Designing a nanobody against an XRE-family transcriptional regulator

The target was a transcriptional regulator with an XRE-family helix-turn-helix domain, from Streptosporangiaceae.

Target sequence: MTTRQVVAPGRLNQNPKAVRRQRLIAGLSQKALAEKAGVSANHMCNIERGHRSASVEMLHRIATALECDIEGLLAE

Starting nanobody, numbered sequentially along the chain: QVQLVESGGGLVQAGGSLRLSCAASGRTFSIELMGWFRQAPGKEREFVAVVDWDDGSPDYAHSVKGRFTISRDNAKNTVYLQMNSLKPEDTAVYYCAVFPRDSTGRDYRYWGQGTQVTVSS

The predicted pose of the binder on its target:
């Protein structure tokens, strides 16, 4: 019997609340940010909810799309 | 549907202080963020400050950190901006913004009409 575990990230690269805050400040929907950053809308949603860790490369693309510093998006 | 009423703008000398207020009214909605943006002549509207409606945590533009303080009164759906140590470059129209928690329409934020802040040297 094969069981697929859903493992919540023990440590996220991003601060999910900070990502959402910067997106709202920029005036972008999750879909618009996802398109601009080159990620799927579902992936963007999971990053903001903290269900998935964004790679550092992905956070750079998100920061560029938001026109903000990546440091503001990182986990503490 | 949502009305934002700003107050507290005016003319002040450099080094002075002003306190802006913005009250949200209208149909019932949940606020996620509320805050302030500004637009100087010939420039794009820029972020100034927001406050998280649940935990009161603020975020500030780098240019105003340490001089401006944002706060909220949840019972009145009101946000305040205390502006100290004002500089001529703070001269702008200040717009209140509210970010509803459930932003499913065209607009992900609502704007007030703006209040003029003029800082003379």
């Amino acid at each position: 019997m094969t069981t697929r575990q859903v493992v919540a990230p023990g440590r996220l690269n991003q601060n999910p609340k900070a990502v959402r805050r910067q997106r709202l400040i920029a005036g972008l929907s999750q879909k618009a940010l996802a398109e601009k950053a080159g990620v799927s809308a579902n992936h963007m949603c999971n990053i903001e909810r903290g269900h998935r860790s964004a790679s550092v490369e992905m956070l750079h693309r998100i920061a560029t799309a938001l026109e903000c510093d990546i440091e503001g998006l990182l986990a503490e | 549907q949502v009305q934002l009423v700003e107050s507290g703008g005016g003319l002040v000398q450099a080094g002075g202080s002003l306190r802006l207020s913005c009250a949200a009214s209208g149909r019932t909605f949940s606020i996620e963020l509320m805050g302030w943006f500004r637009q100087a002549p010939g420039k794009e509207r820029e972020f100034v400050a927001v406050v998280d409606w649940d935990d009161g945590s603020p975020d500030y533009a780098h240019s105003v950190k340490g001089r401006f303080t944002i706060s909220r009164d949840n019972a009145k759906n009101t946000v305040y901006l205390q502006m100290n140590s004002l500089k001529p470059e703070d001269t702008a129209v200040y717009y209140c913004a509210v970010f509803p928690r459930d932003s499913t329409g065209r607009d992900y934020r609502y704007w007030g009409q703006g209040t003029q802040v003029t800082v003379s040297s």

All structures and outcomes here are computational, so each judgment rests on a predicted interface rather than an assay.

Design 1. Asp52Ser and Asp59Pro were made together in CDR2, and the variant was expected to bind far more weakly than the starting nanobody, the initial working design. Asp52 had formed salt bridges with target Lys17 and Arg21, while Asp59 had rested against Arg21 and hydrogen-bonded to Gln22. The variant could not be placed reliably on the target. Removing two negative charges opposite a basic helix was a plausible cause, though proline may also have strained the backbone.

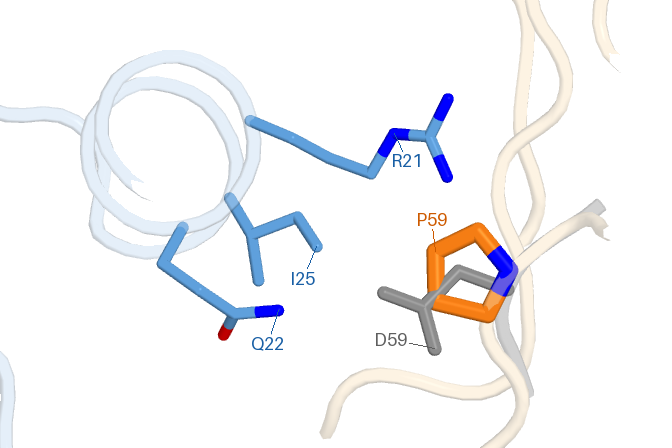
Asp59Pro, overlaid on the earlier pose near target Arg21, Gln22 and Ile25, with the old side chain gray, the new one orange and target residues blue. In every panel, a dashed line is a polar contact in that particular model; a bond that most other predictions lack is treated as absent in the text.

Design 2. For Asp55Asn, also in CDR2, the prediction was binding about equal to that of the working design. The aspartate had made a salt bridge with target Lys17, which the neutral asparagine only grazed. That bridge appeared dispensable, perhaps because the binder's Asp52 also paired with this lysine. The change was not kept.

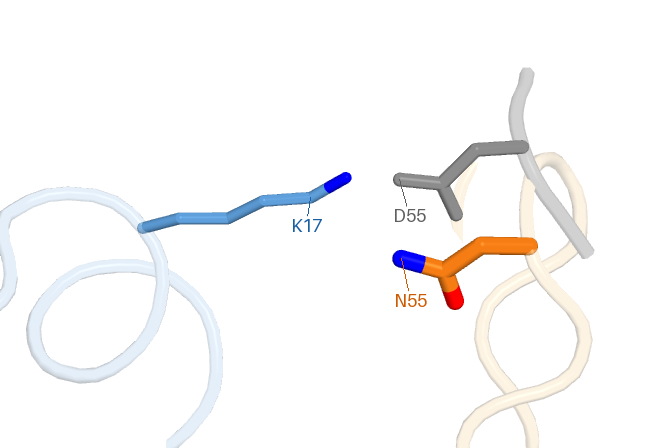
Asp55Asn beside target Lys17.

Design 3. Phe99Glu, in CDR3, was judged a weaker binder in the prediction. The phenylalanine had packed against target Leu24. Glutamate still touched that leucine and added a salt bridge with target Arg23, but the binder shifted and its Leu33 lost contact with Leu24. New contacts elsewhere did not compensate, suggesting that an aromatic ring suited this hydrophobic spot better than a charge.

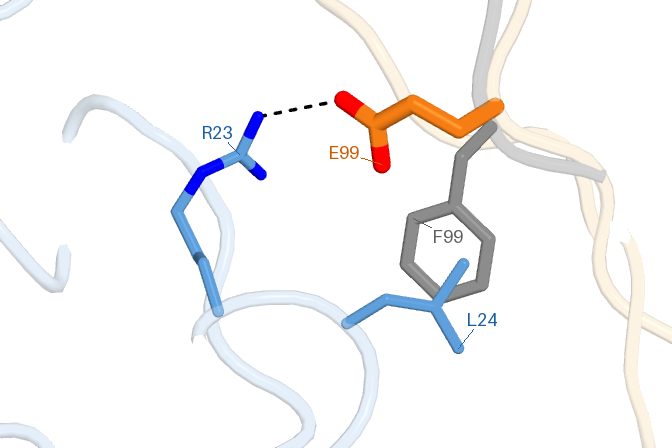
Phe99Glu near target Arg23 and Leu24, with the old binder overlaid on the new pose.

Design 4. Against the working design, Asp52Glu with Asp55Tyr was predicted to give a poorer binder. The salt bridges from both positions disappeared: Glu52 only brushed target Arg21, and Tyr55 only brushed Lys17. Glutamate kept the charge but added a methylene group, so geometry may have mattered at position 52. The bulky tyrosine could also have been responsible.

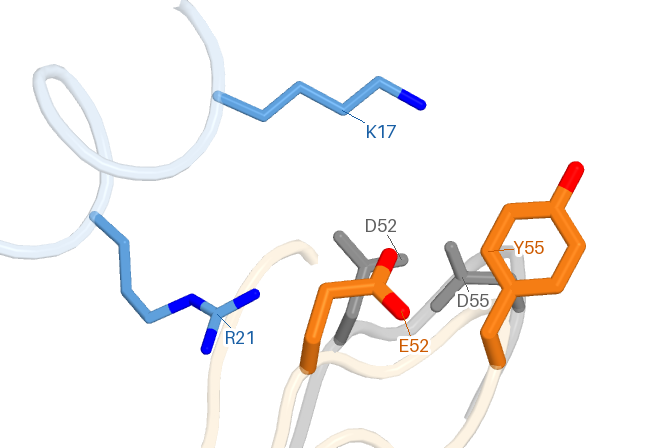
Asp52Glu and Asp55Tyr near target Lys17 and Arg21.

Design 5. With Phe99Ser, predicted binding trailed far behind that of the working design. The ring that had covered target Leu24 gave way to a small polar group, and no dependable binding arrangement emerged. Together with the glutamate variant, this suggested that position 99 needed nonpolar bulk, which glutamate's methylene groups could partly supply and serine could not.

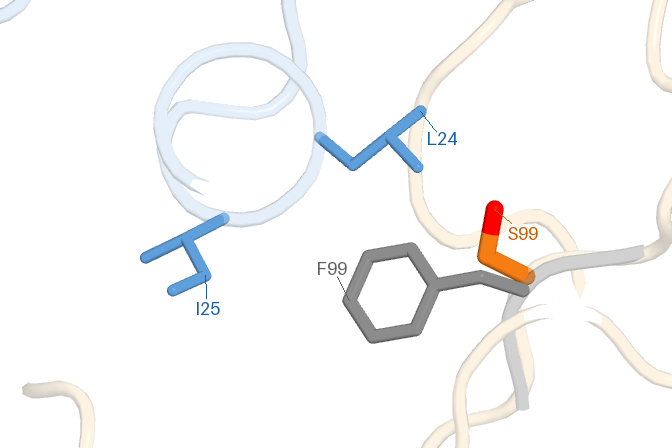
Phe99Ser, overlaid on the earlier pose near target Leu24 and Ile25.

Design 6. When Tyr108Arg was made in CDR3, recognition of the target was predicted to improve. Neither tyrosine nor arginine held a consistent contact with the target. Elsewhere, the binder's Asp59 gained a salt bridge with target Arg21 while Asp52 lost one. These contacts did not explain the gain, which may have come indirectly through the shape of CDR3. This variant became the working design.

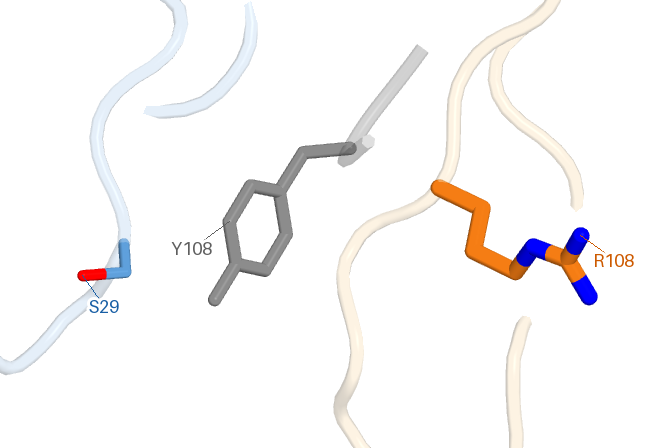
Tyr108Arg with target Ser29.

Design 7. The neighboring change, Arg109Tyr, was expected to make binding much weaker. The arginine had only skimmed target Leu24, Ile25 and Gly27, whereas tyrosine hydrogen-bonded to the Leu24 backbone and lay against Gly27. Among other rearrangements, the binder's Glu32 stopped packing against target Arg20, and the Arg21 salt bridge passed from Asp59 back to Asp52. The cause of so large a loss was unclear, but closer local contact had not made a better interface.

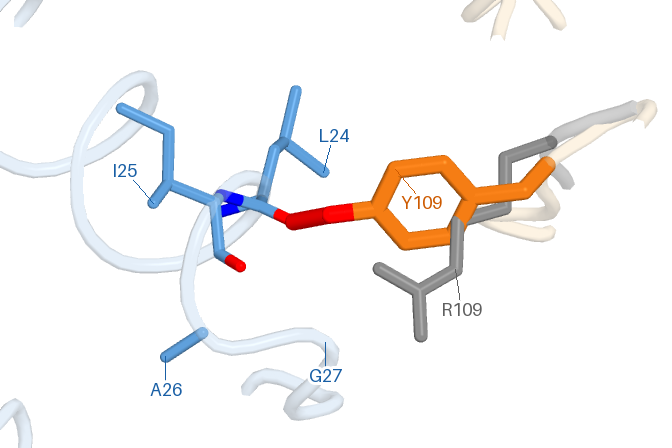
Arg109Tyr near target Leu24, Ile25, Ala26 and Gly27.

Design 8. For Asp52Gly with Asp55Glu, the prediction was a severe weakening. Both aspartates had formed salt bridges with target Lys17, and without them no convincing complex was obtained. Because position 55 had tolerated asparagine, suspicion fell mainly on position 52, where glycine removed the side chain and could loosen the loop. Neither change was tested alone, however.

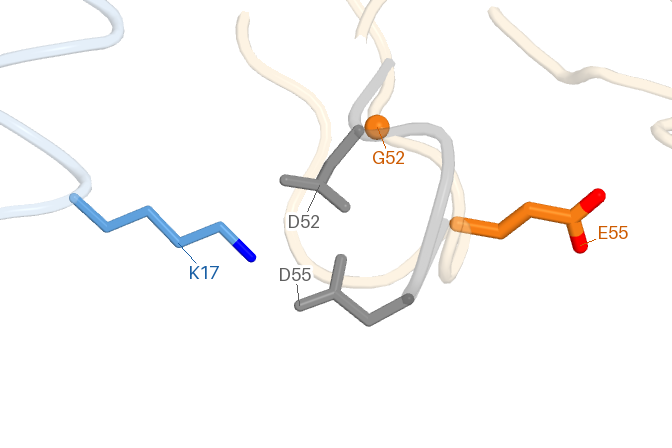
Asp52Gly and Asp55Glu, overlaid on the earlier pose near target Lys17.

Design 9. Glu32Asp, in CDR1, was judged a greatly impaired binder in the prediction. Glutamate had both packed against target Arg20 and formed a salt bridge with it, while the shorter aspartate kept only the bridge. The binder's Asp107 also lost its packing against target Leu24, although some contacts appeared elsewhere. Charge alone did not suffice, so the reach of the side chain probably mattered.

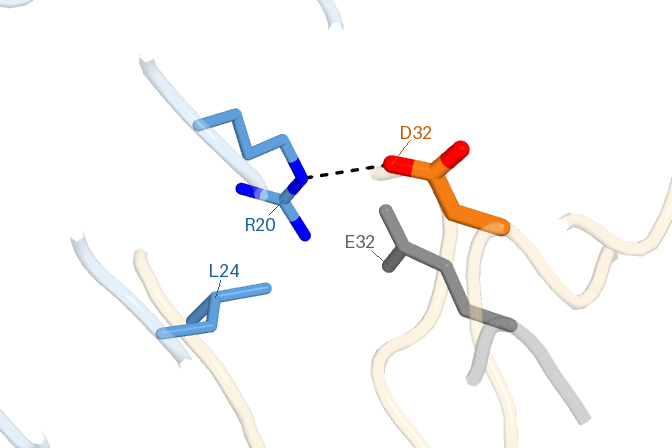
Glu32Asp near target Arg20 and Leu24.

Design 10. Arg109Lys was predicted to leave binding essentially unchanged. Lysine lightly touched target Leu24 and Gly27, much as arginine had. Either long, flexible, positive side chain seemed acceptable at this edge of the interface, where the tyrosine ring had not been. The working design kept arginine.

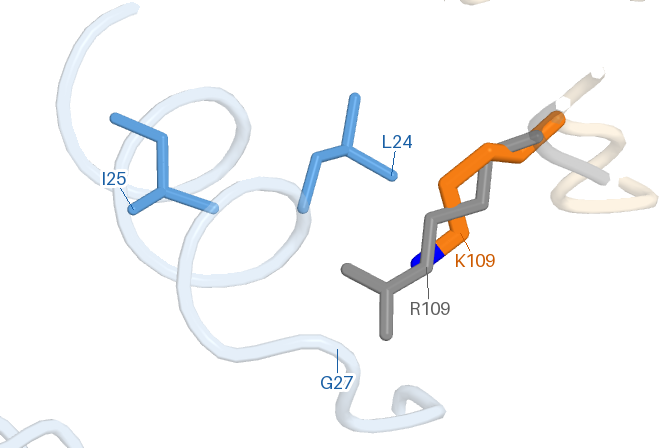
Arg109Lys near target Leu24, Ile25 and Gly27.

Design 11. With Leu33Ala in CDR1, predicted binding fell short of the working design. Leucine had packed against target Arg21 and Leu24, but alanine made only glancing contact with Arg20 and Leu24. The binder settled differently, gaining some contacts while losing the salt bridges from Asp52 and Asp55 to target Lys17. The bulk at position 33 probably helped to seat the binder on the helix.

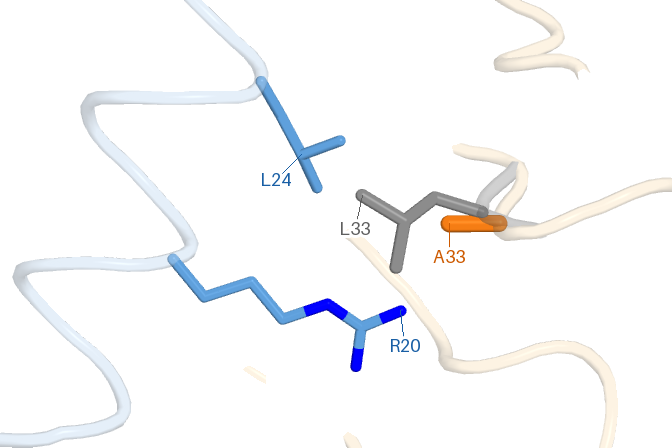
Leu33Ala near target Arg20 and Leu24, with the old binder overlaid on the new pose.

Design 12. When Phe99Met and Arg109Gln were combined, recognition was predicted to deteriorate. Methionine kept the packing against target Leu24 and also reached Arg20. Glutamine, more engaged than the arginine, packed against Leu24 and hydrogen-bonded to the backbone of target Leu28. However, the binder moved, and the losses included its salt bridges from Asp55 to target Lys17 and from Asp107 to Arg20. That movement may have outweighed the local gains, though neither change could be singled out.

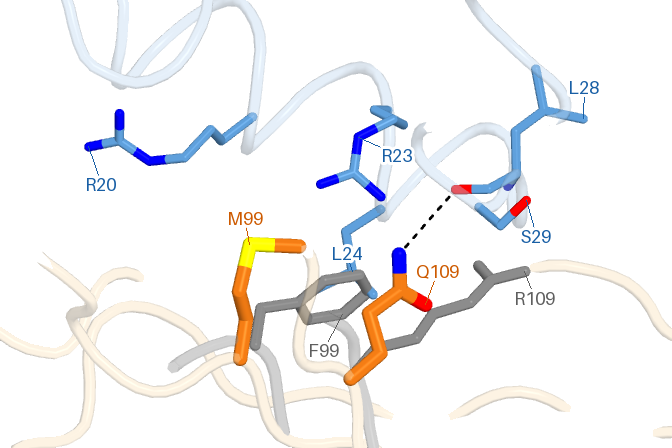
Arg109Gln and Phe99Met near target Arg20, Arg23, Leu24, Leu28 and Ser29, with the old binder overlaid on the new pose.

Design 13. The Glu32Asn variant was expected to bind more weakly than the working design. Asparagine, shorter and neutral, gave up both the salt bridge and the packing with target Arg20, retaining only faint contact with it and Leu24. This again pointed to a need for glutamate's reach. The contacts did not explain why asparagine cost less than aspartate, which had kept the bridge.

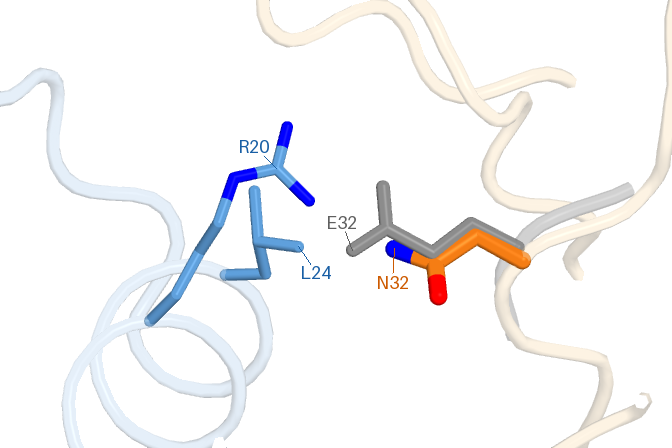
Glu32Asn near target Arg20 and Leu24.

Design 14. For Glu32Gln with Phe99Leu, the prediction was a large loss of binding. Glutamine preserved the packing against target Arg20 but could not form the salt bridge. Leucine packed against Arg20 instead of Leu24, and as the binder shifted, its Asp107 also left target Leu24. Two chemically modest changes had thus removed an ion pair and hydrophobic cover, and either or both could have caused the loss.

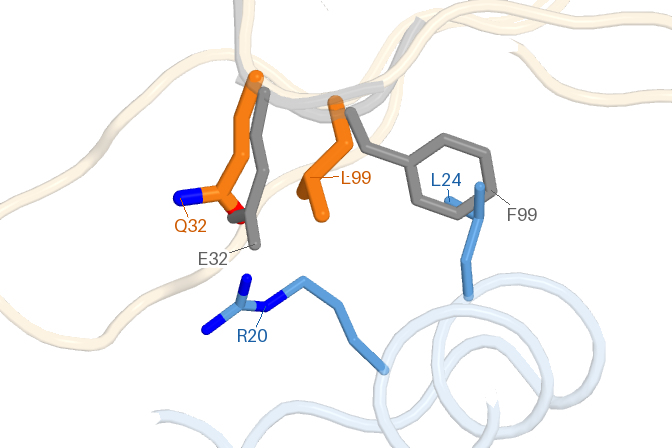
Glu32Gln and Phe99Leu near target Arg20 and Leu24, with the old binder overlaid on the new pose.

Design 15. Asp59Ala with Arg109Ser was judged a far weaker binder in the prediction. Asp59 had made a salt bridge with target Arg21 and a hydrogen bond with Gln22, whereas alanine merely brushed Ile25. Ser109 made no lasting contact, and the binder repositioned. Losing the polar contacts of Asp59 was a plausible cause, but position 109 had also proved sensitive despite its light touch.

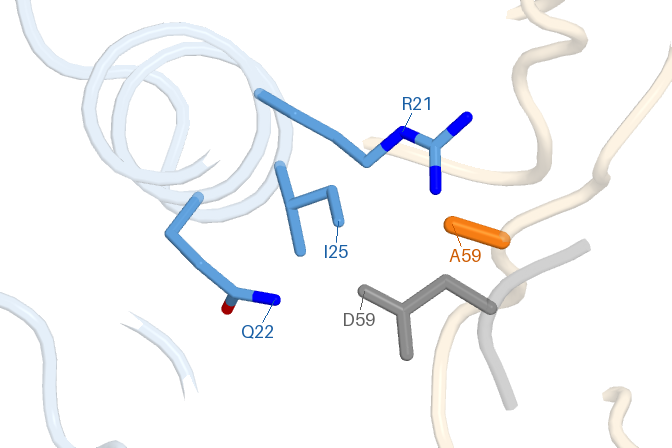
Asp59Ala near target Arg21, Gln22 and Ile25.

Design 16. Against the working design, Leu33Phe in CDR1 with Val50Ile in CDR2 was predicted to give a better binder. Phenylalanine kept leucine's packing against target Arg21 and Leu24 and extended it to Lys17. Isoleucine stayed against target Ile25 but lost valine's contact with Arg21. The binder shifted: Asp54 replaced Asp55 in pairing with target Lys17, and Glu32 packed against Lys17 instead of Arg20. The larger hydrophobic side chains probably filled the interface better, although their contributions were not separated. Both joined Arg108 in the working design.

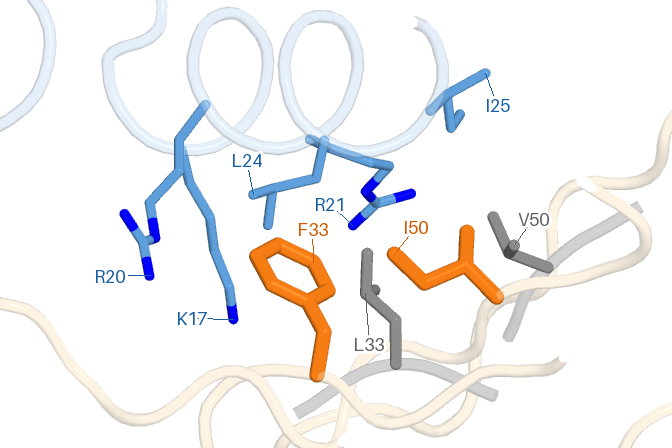
Leu33Phe and Val50Ile near target Lys17, Arg20, Arg21, Leu24 and Ile25.

Design 17. With Phe33Trp and, in CDR3, Asp107Glu, predicted binding fell far below that of the working design. Tryptophan added target Arg20 to the residues phenylalanine had touched. Glu107 kept aspartate's salt bridges with target Arg20 and Arg23, but lost its packing against Gln30 and its hydrogen bond to that residue's backbone. Hydrogen bonds from the backbones of binder Pro100 and Ser103, to target Arg20 and Arg49 respectively, also vanished. Either enlarged side chain may have disturbed the fit of CDR3.

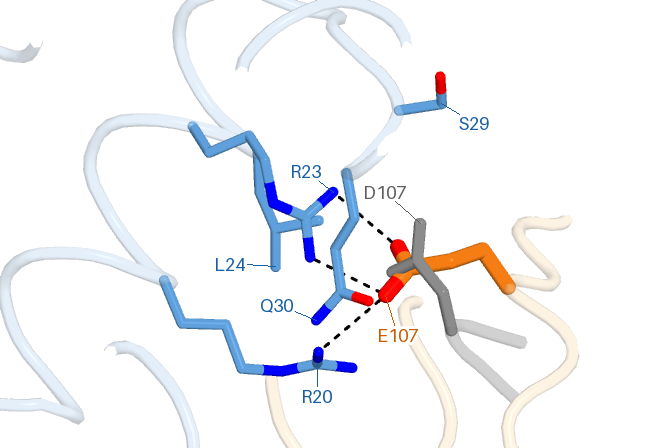
Asp107Glu near target Arg20, Arg23, Leu24, Ser29 and Gln30.

Design 18. When Ser103Gln was made in CDR3, recognition was predicted to continue about as before. Both residues hydrogen-bonded to target Arg49 through their own backbone, which probably explained why the side chain mattered little. The working design kept serine.

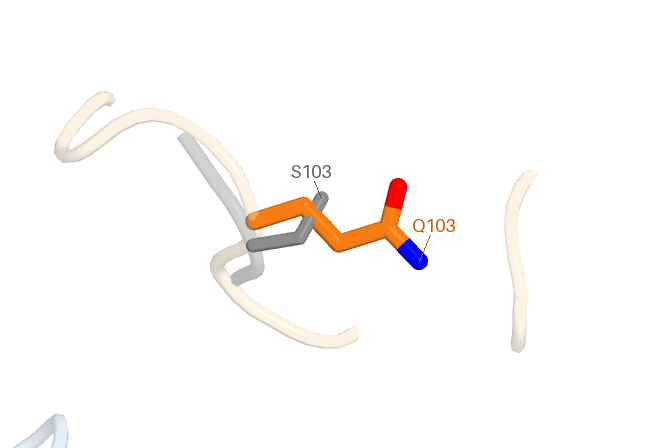
Ser103Gln, with no target residue near enough to be drawn.

Design 19. The variant carrying Ile50Arg and Asp107Ile was expected to bind much more weakly, and no trustworthy placement on the target was found. Ile50 had packed against target Ile25, and Asp107 had engaged Arg20, Arg23 and Gln30. One change put a positive charge at a hydrophobic contact on an already basic helix, while the other removed an acid paired with two arginines. Either mismatch could have been enough.

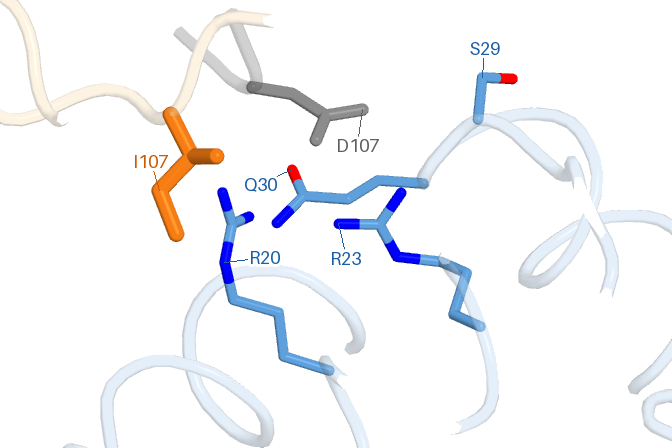
Asp107Ile, overlaid on the earlier pose near target Arg20, Arg23, Ser29 and Gln30.

The best overall was design 16, carrying Leu33Phe, Val50Ile and Tyr108Arg. It was predicted to bind far better than the starting nanobody, with a confidently modelled interface.

Final sequence: QVQLVESGGGLVQAGGSLRLSCAASGRTFSIEFMGWFRQAPGKEREFVAIVDWDDGSPDYAHSVKGRFTISRDNAKNTVYLQMNSLKPEDTAVYYCAVFPRDSTGRDRRYWGQGTQVTVSS

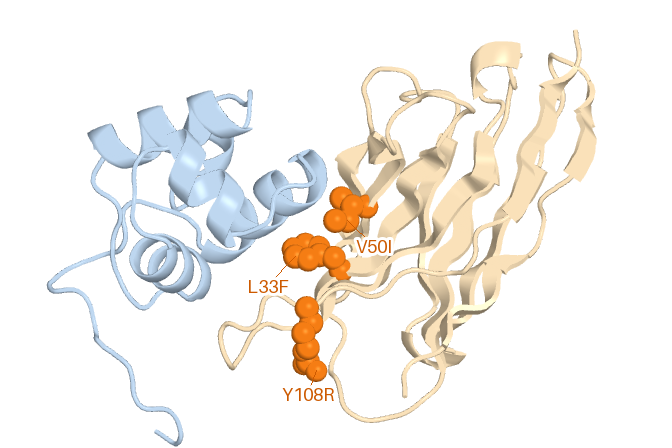
The final complex, with the target pale blue, the binder pale orange and side chains that differ from the start as orange spheres.

The predictions favored a binder that covered target Leu24 and Ile25 with hydrophobic side chains. Binder Phe33 and Phe99 lay against Leu24, and framework Phe47 and CDR2 Ile50 against Ile25. Shrinking position 33 or making position 99 polar was disfavored. More bulk was no guarantee, since the variant containing Trp33 fared poorly.

Around this core, the predictions favored acids facing the target's basic residues: Glu32 for Arg20, Asp52 for Lys17 and Arg21, Asp54 for Lys17, Asp59 for Arg21, and Asp107 for Arg20 and Arg23. The evidence was clearest for Glu32, where charge alone did not suffice. Positions 52, 59 and 107 were changed only in pairs with others, but all those variants lost ground. Position 55 tolerated asparagine, and position 103, which bonded through its backbone, tolerated glutamine.

At the margin, the predictions favored arginine at position 108, for reasons the contacts left open, and arginine or lysine rather than tyrosine at 109. Above all, they argued against stripping the hydrophobic cover, treating aspartate and glutamate as interchangeable, or accepting a new local contact at the expense of the surrounding fit.